# Edits to a minibinder against a fungal HPt domain-containing protein

The target was an HPt domain-containing protein from fungi.

Target sequence: MDDDEEEREFSKSIVYDFFTQAESTFQKMDSNLEKKDLAQLSALGHFLKGSSATLGLTKVKDSCEKIQHFGAHKDGTGEKEEPDDEKCLKNCKETIKQAKAEFEEVEAALRKFYRDEGTAAPASS

Starting binder sequence: QPLAALFALQYRRGARGPPAFFLGKAMNEEPLRELLREVGFSEEEIEEFFRDAREYEREWRRSQ

Predicted starting complex, target first:
């Protein structure tokens, strides 16, 4: 197996593992919105922010950082306090929707990219 | 970063649209410009990169 092929398979594995983690994390975020658990929303935002940053997905990372801040009773910049729980929950809900949309666009682009890379090699027989 | 750098290098090797489109979807513009400068793109090459991404996106949307 040549080095270029190993790199593509390794990067594909990392990317698809991230898709699984992100989907699971978004489901947990939805559950914690229903429970009105801002602390868990902040922790989930922090977790997905780190994963997204590692892959260079800065749009998802920035949206997750805002979720982290809103769950910690801050505004989106993290510079000002927002003590109103319902406002923080509303901001979390809106930002989770944005993060999901950003993730879905990246997921579609990457799945197409890896599918197109594979059409030369793994054609169905 | 390693994934993003890999796609920037694929762009430079001539793949053009697909890696530019992916990076445009994944990254905010300012961090992406910084990545491209680090890889060695001139400001003119960066503008061409964004044009290629927009052109590929139009093509991709027509195929959806």
């Amino acid at each position: 197996m040549d080095d270029d092929e190993e790199e593509r398979e390794f990067s594909k594995s990392i990317v698809y593992d991230f898709f699984t983690q992100a989907e699971s994390t978004f489901q947990k975020m939805d559950s914690n919105l229903e429970k009105k658990d801002l602390a868990q929303l902040s922790a989930l935002g922090h977790f997905l922010k780190g994963s997204s940053a590692t892959l260079g997905l800065t749009k998802v990372k920035d949206s997750c950082e805002k979720i982290q801040h809103f769950g910690a009773h801050k505004d989106g910049t993290g510079e000002k306090e927002e003590p109103d729980d319902e406002k923080c929950l509303k901001n979390c809900k809106e930002t989770i929707k944005q993060a999901k949309a950003e993730f879905e666009e990246v997921e579609a682009a990457l799945r197409k990219f890896y599918r197109d890379e594979g059409t030369a090699a793994p054609a169905s027989s | 970063q390693p994934l993003a750098a890999l796609f920037a290098l694929q762009y430079r090797r001539g793949a053009r649209g697909p890696p530019a489109f992916f990076l445009g979807k994944a990254m905010n513009e300012e961090p992406l410009r910084e990545l491209l400068r680090e890889v060695g793109f001139s400001e003119e090459e960066i503008e061409e990169f964004f044009r290629d991404a927009r052109e590929y996106e139009r093509e991709w949307r027509r195929s959806q």

All structures and binding effects described here were predicted by computation, and none was measured.

## K25L

The K25L edit was predicted to be roughly neutral for binding. In binder helix 2, Lys25 had rested against target Glu105 and formed a salt bridge with it. Leucine kept the packing, while binder Arg61 gained a bridge to Glu105, perhaps compensating for the lost charge. The starting design remained the incumbent, the best so far.

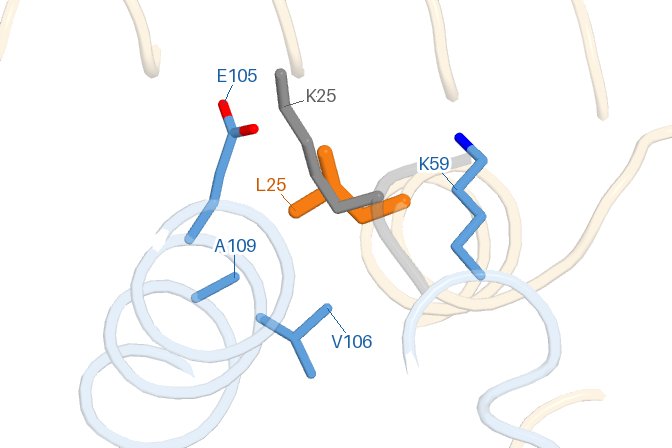
K25L near target Lys59, Glu105, Val106 and Ala109, with the old side chain gray, the new one orange and target residues blue. Each close-up shows one of several predicted models, with close polar atoms joined by dashes; the text counts only contacts that most of the models share.

## N28D

The N28D candidate was predicted to associate less readily than the incumbent. Asn28, in a binder loop, had hydrogen-bonded to target Thr58 and Asp62 and lain against Lys59. Aspartate yielded no reliable pose, possibly because Asp62 repelled its negative charge.

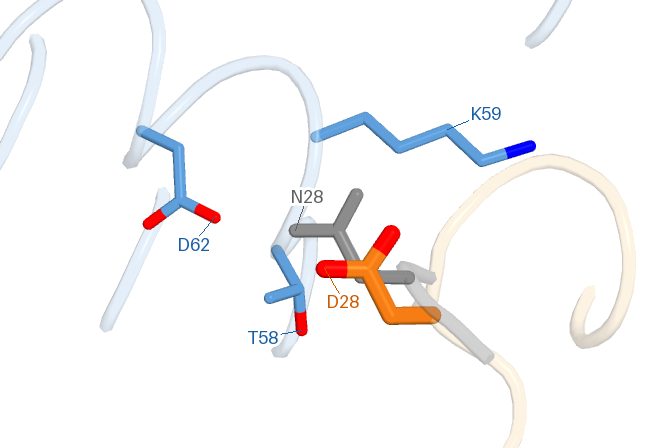
N28D near target Thr58, Lys59 and Asp62.

## M27I

Taken alone, M27I was expected to loosen binding relative to the incumbent. The binder's loop residue Met27 had only grazed target Gly56, Thr58 and Lys59, and the candidate could not be placed with confidence. Such faint contacts did not explain the loss.

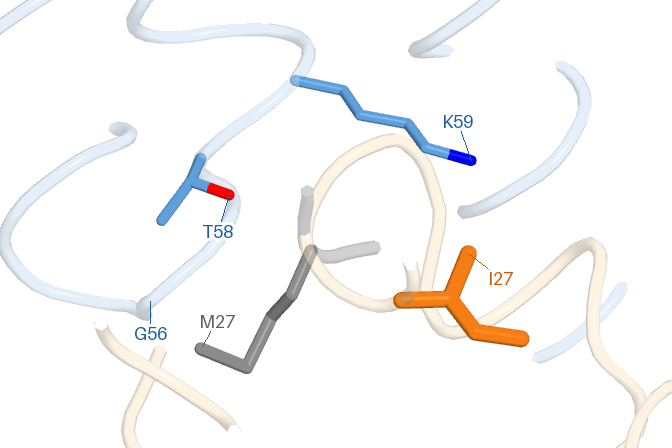
M27I laid onto the earlier design's pose, near target Gly56, Thr58 and Lys59.

## F7M

According to the structural model, F7M increased binding. In binder helix 1, Phe7 had touched target Leu110 and Phe113. Methionine kept only Phe113, and binder Trp60 lost contact with target Ala108. A flexible nonpolar chain may have fitted more comfortably, although the contacts alone did not account for the gain. This candidate became the incumbent.

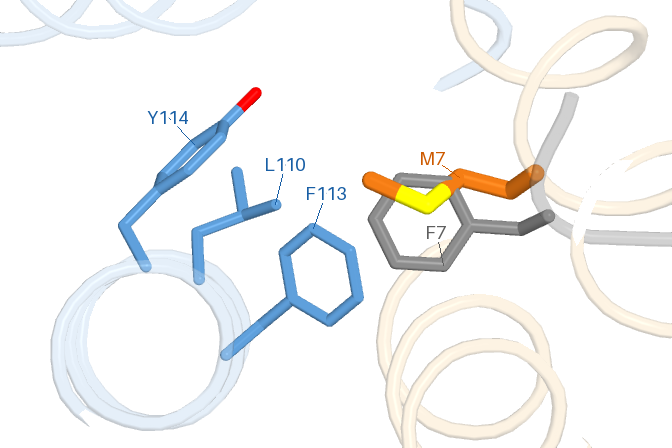
F7M beside target Leu110, Phe113 and Tyr114.

## M7H

The M7H edit was predicted to hurt binding severely. Binder Met7 had leaned on target Phe113, whereas histidine gave no dependable pose. Its ring was probably too polar for a patch that had accepted both phenylalanine and methionine.

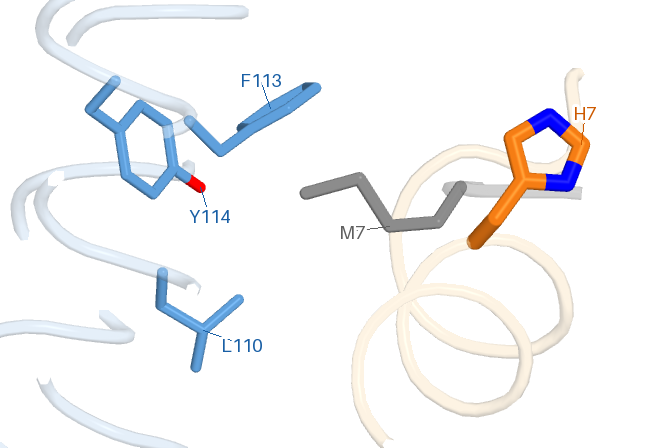
M7H beside target Leu110, Phe113 and Tyr114.

## L6M and G24W

The candidate carrying L6M and G24W was predicted to associate more readily than the incumbent. In binder helix 1, Met6 kept leucine's contact with target Glu7 and also reached Ser11. In helix 2, Trp24 preserved glycine's backbone hydrogen bond to target Lys59. Binder Gln10 also gained a hydrogen bond to target Arg8. Neither edit could be credited separately, and both were carried forward.

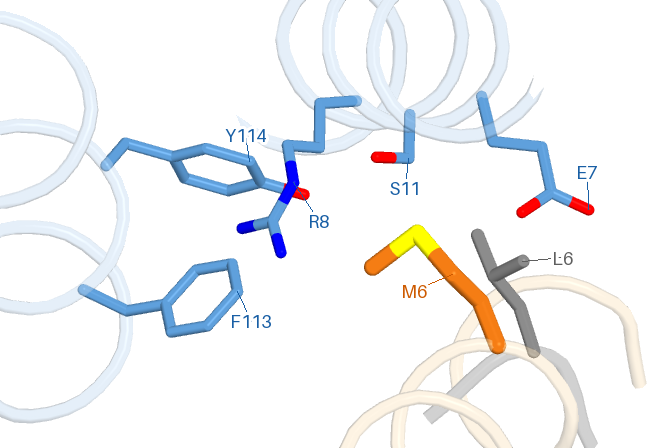
L6M near target Glu7, Arg8 and Ser11.

## K25I

On its own, K25I was expected to make binding far weaker than the incumbent's. Binder Lys25 had both packed and paired its charge with target Glu105, and with isoleucine no trustworthy pose emerged. Since leucine had been tolerated, lost charge seemed an incomplete explanation. Isoleucine's branching next to the backbone may have suited the helix poorly.

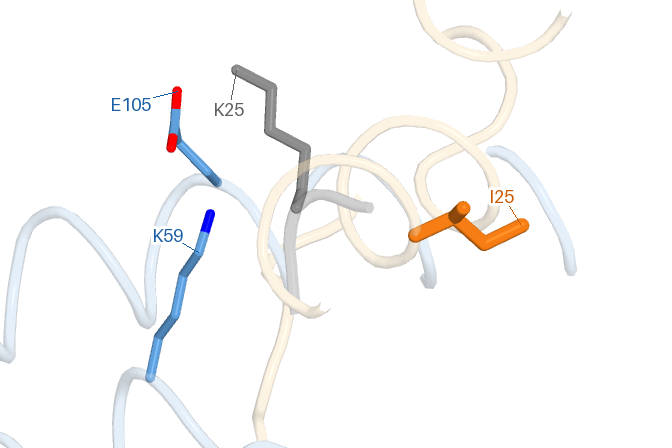
K25I laid onto the earlier design's pose, near target Lys59 and Glu105.

## W60F

In the structural model, W60F greatly increased binding. Phe60, in binder helix 4, lay against target Ala108, Ala109 and Lys112, just as tryptophan had in the incumbent. Binder Pro18 now also met target Phe113, and binder Ser63 met target Lys112. The smaller ring plausibly let the binder settle closer over the short alanine side chains. This candidate became the incumbent.

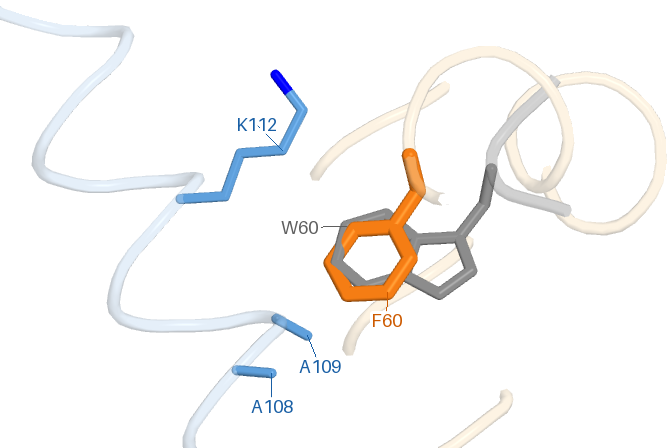
W60F beside target Ala108, Ala109 and Lys112.

## L3W and Y56W

Together, L3W and Y56W were predicted to hurt binding badly. Leu3, in binder helix 1, had nestled against target Val15 and Leu55, while Tyr56, in helix 4, had merely brushed target Lys112 and Asp116. The candidate's placement was uncertain. Added bulk may have crowded either site, but the two effects could not be separated.

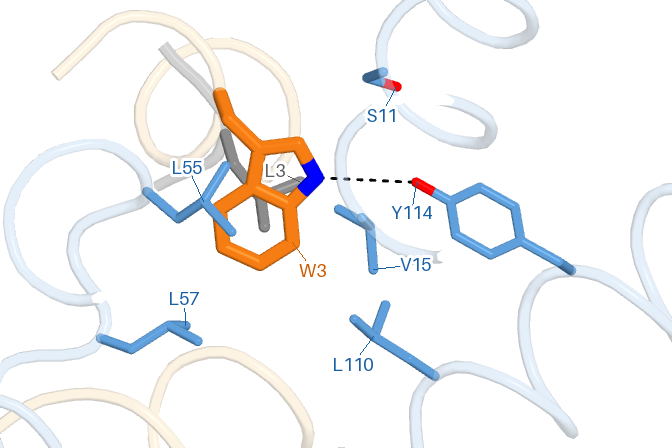
L3W near target Val15, Leu55, Leu57 and Leu110.

## Y56Q

The Y56Q candidate was predicted to associate far less readily than the incumbent. Binder Tyr56 had only skimmed target Lys112 and Asp116, and glutamine made no lasting contact. Nearby, binder Phe60 lost target Ala109 and Lys112, and binder Ser63 lost Lys112 too. This suggested that the tyrosine helped hold helix 4 in position.

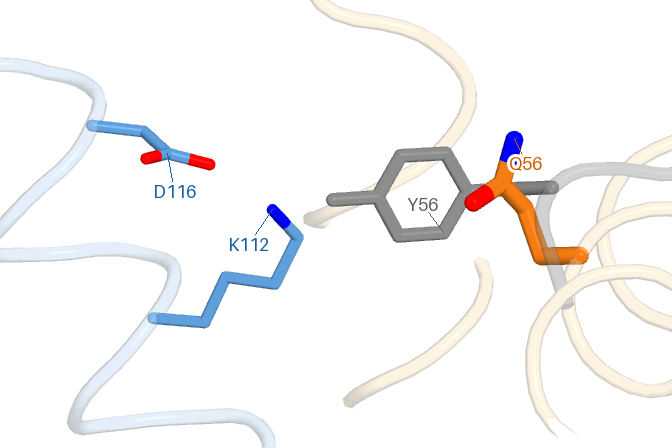
Y56Q near target Lys112 and Asp116.

## N28D revisited

Made alone in the current incumbent, N28D was expected to weaken binding greatly. Binder Asn28 had hydrogen-bonded to target Thr58 and Asp62. This time the model placed the aspartate close to the like charge of Asp62, supporting the inference that the site preferred a neutral hydrogen-bond donor.

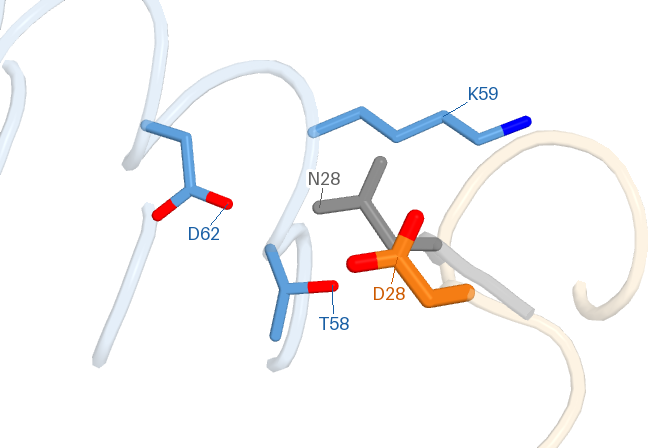
N28D beside target Thr58, Lys59 and Asp62.

## R13Y and E59N

According to the model, R13Y with E59N sharply decreased binding. Arg13, in binder helix 1, had formed a salt bridge with target Asp4, whereas tyrosine found no stable partner. Binder position 59, in helix 4, made no steady target contact before or after, although binder Ser63 lost its hold on target Lys112. The missing bridge was a plausible cause, but neither edit was tested alone.

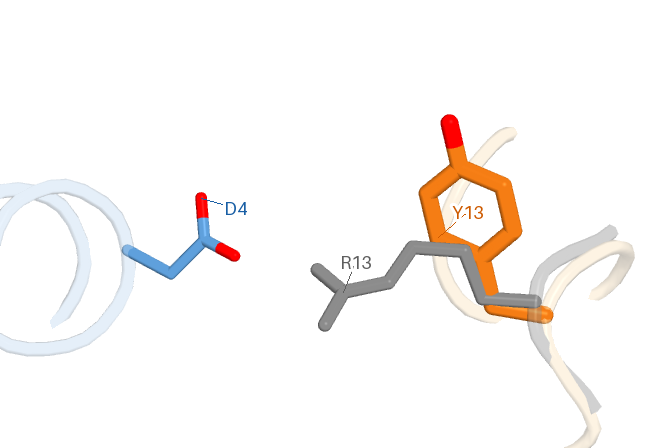
R13Y near target Asp4.

## K25S

The K25S edit was predicted to hurt binding greatly. Binder Ser25 still touched target Glu105 but lacked lysine's salt bridge, and the pose shifted. Binder Gln1 parted from target Gly56, binder Phe60 parted from target Ala109, and binder Asn28 lost a hydrogen bond to target Thr58. Unlike leucine, serine may have been too small, or too poor a helix former, to stand in for lysine.

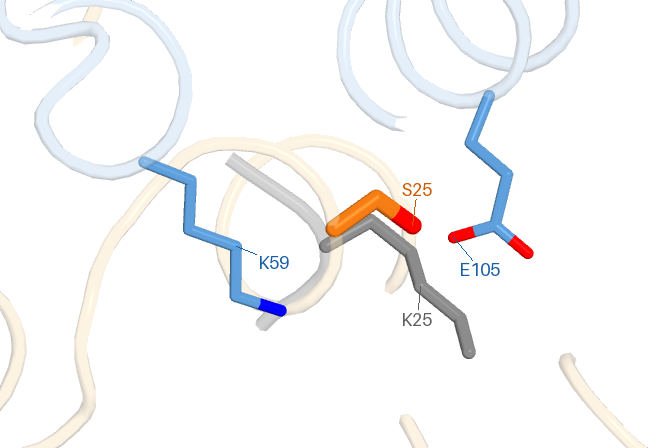
K25S near target Lys59 and Glu105.

## G14Y

The G14Y candidate was predicted to associate much less readily than the incumbent. Gly14, in a binder loop, had made no persistent target contact. Tyrosine packed against and hydrogen-bonded to target Asp4, and binder Arg16 gained a salt bridge to target Glu117. These additions left the outcome unexplained, though the loop may have needed a backbone shape that glycine adopts easily.

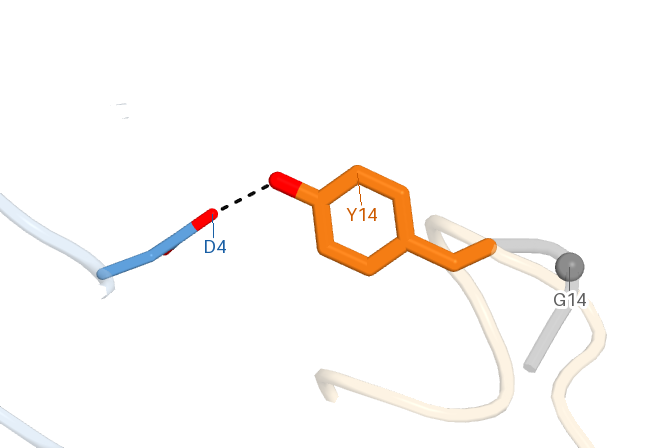
G14Y near target Asp4.

## F60Y

Taken alone, F60Y was expected to leave binding far weaker than the incumbent's. Binder Tyr60 kept phenylalanine's contact with target Lys112 but lost Ala108 and Ala109. Binder Pro18 and Ser63 also lost their packing, although binder Met6 gained contact with target Ser11. The added hydroxyl probably fitted poorly against the nonpolar alanines.

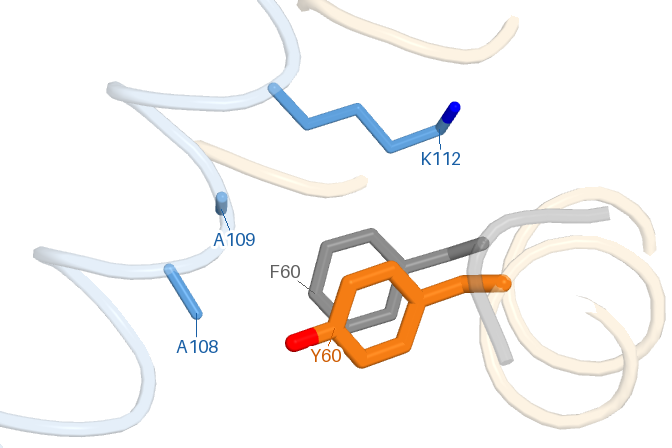
F60Y beside target Ala108, Ala109 and Lys112.

## M27I revisited

In the model, M27I greatly decreased binding relative to the current incumbent. Like methionine, binder Ile27 scarcely reached target Gly56, Thr58 and Lys59, so the effect appeared indirect. Binder Asn28 lost a hydrogen bond to target Thr58, binder Phe60 lost target Ala109 and Lys112, and binder Glu57 approached the like charge of target Glu105. New packing by binder Gln10 and Tyr56 evidently did not compensate.

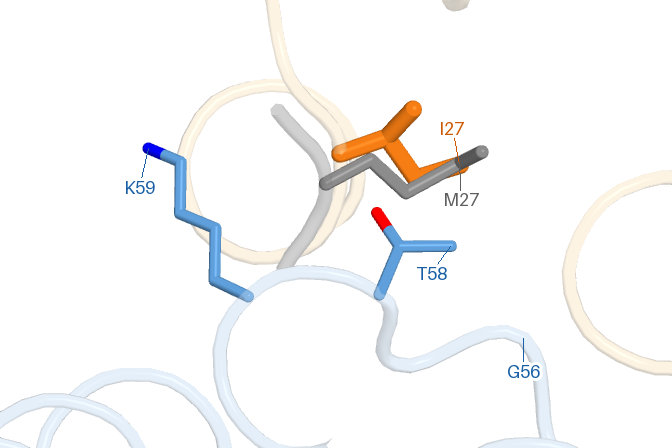
M27I near target Gly56, Thr58 and Lys59.

## F60I

The F60I edit was predicted to hurt binding severely. Binder Ile60 retained target Lys112 but gave up Ala108 and Ala109, and binder Ser63 separated from Lys112. Nonpolar character alone seemed insufficient: set beside tryptophan and tyrosine, this result pointed to a preference for a flat ring of phenylalanine's size.

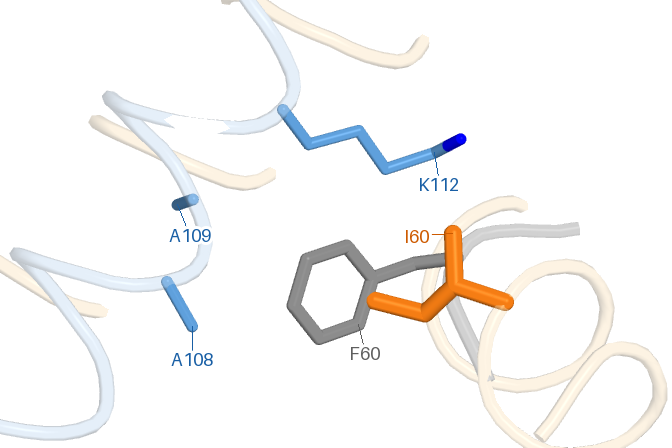
F60I beside target Ala108, Ala109 and Lys112.

## L3R

The L3R candidate was predicted to associate far less readily than the incumbent. Binder Leu3 had rested on target Val15 and Leu55, and arginine produced no reliable pose. Burying a charge among these nonpolar side chains was probably costly.

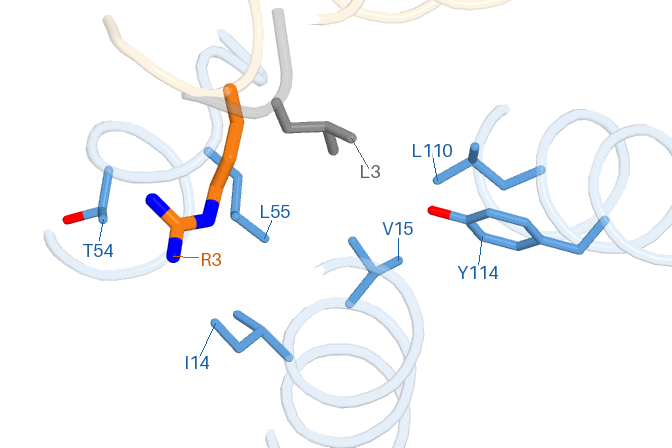
L3R near target Ile14, Val15, Thr54 and Leu55.

## The final design

The best design overall carried L6M, F7M, G24W and W60F. It was predicted to bind far better than the starting design, and its interface was modelled with confidence.

Final binder sequence: QPLAAMMALQYRRGARGPPAFFLWKAMNEEPLRELLREVGFSEEEIEEFFRDAREYEREFRRSQ

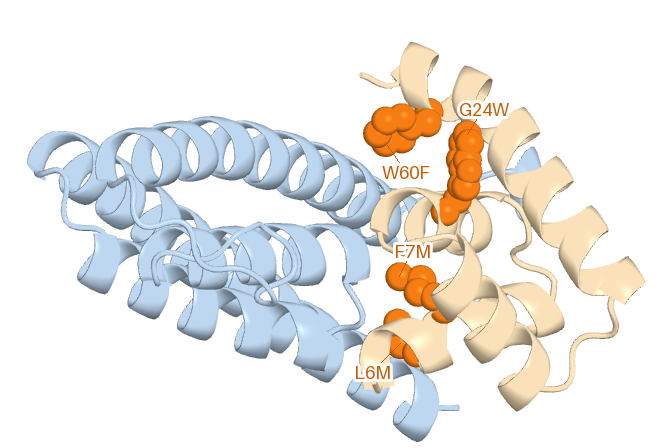
The whole final complex, with the target pale blue, the binder pale orange and the side chains that differ from the start as orange spheres.

## What the target wanted from a binder

The predictions favored well-fitted nonpolar side chains against the target's helices: binder Leu3 on target Val15 and Leu55, Met7 on target Phe113, and Phe60 on target Ala108, Ala109 and Lys112. Binder Pro18, Phe21 and Phe22 extended this surface but were never varied. Met6 and Trp24 were favored as a pair.

Among polar contacts, the favored design kept backbone hydrogen bonds from binder Trp24 and Ala26 to the target's Thr58–Lys59 segment, a neutral Asn28 beside target Asp62, and salt bridges from Arg13 and Lys25 to target Asp4 and Glu105, respectively. Leucine was the only tolerated replacement of those tried at binder position 25.

The predictions argued against giving the binder a positive charge at position 3, a polar ring at 7, isoleucine or serine at 25, an acid at 28, or a larger, hydroxylated or aliphatic substitute for Phe60. They also favored keeping binder Gly14, Met27 and Tyr56, which hardly engaged the target but may have positioned the residues that did.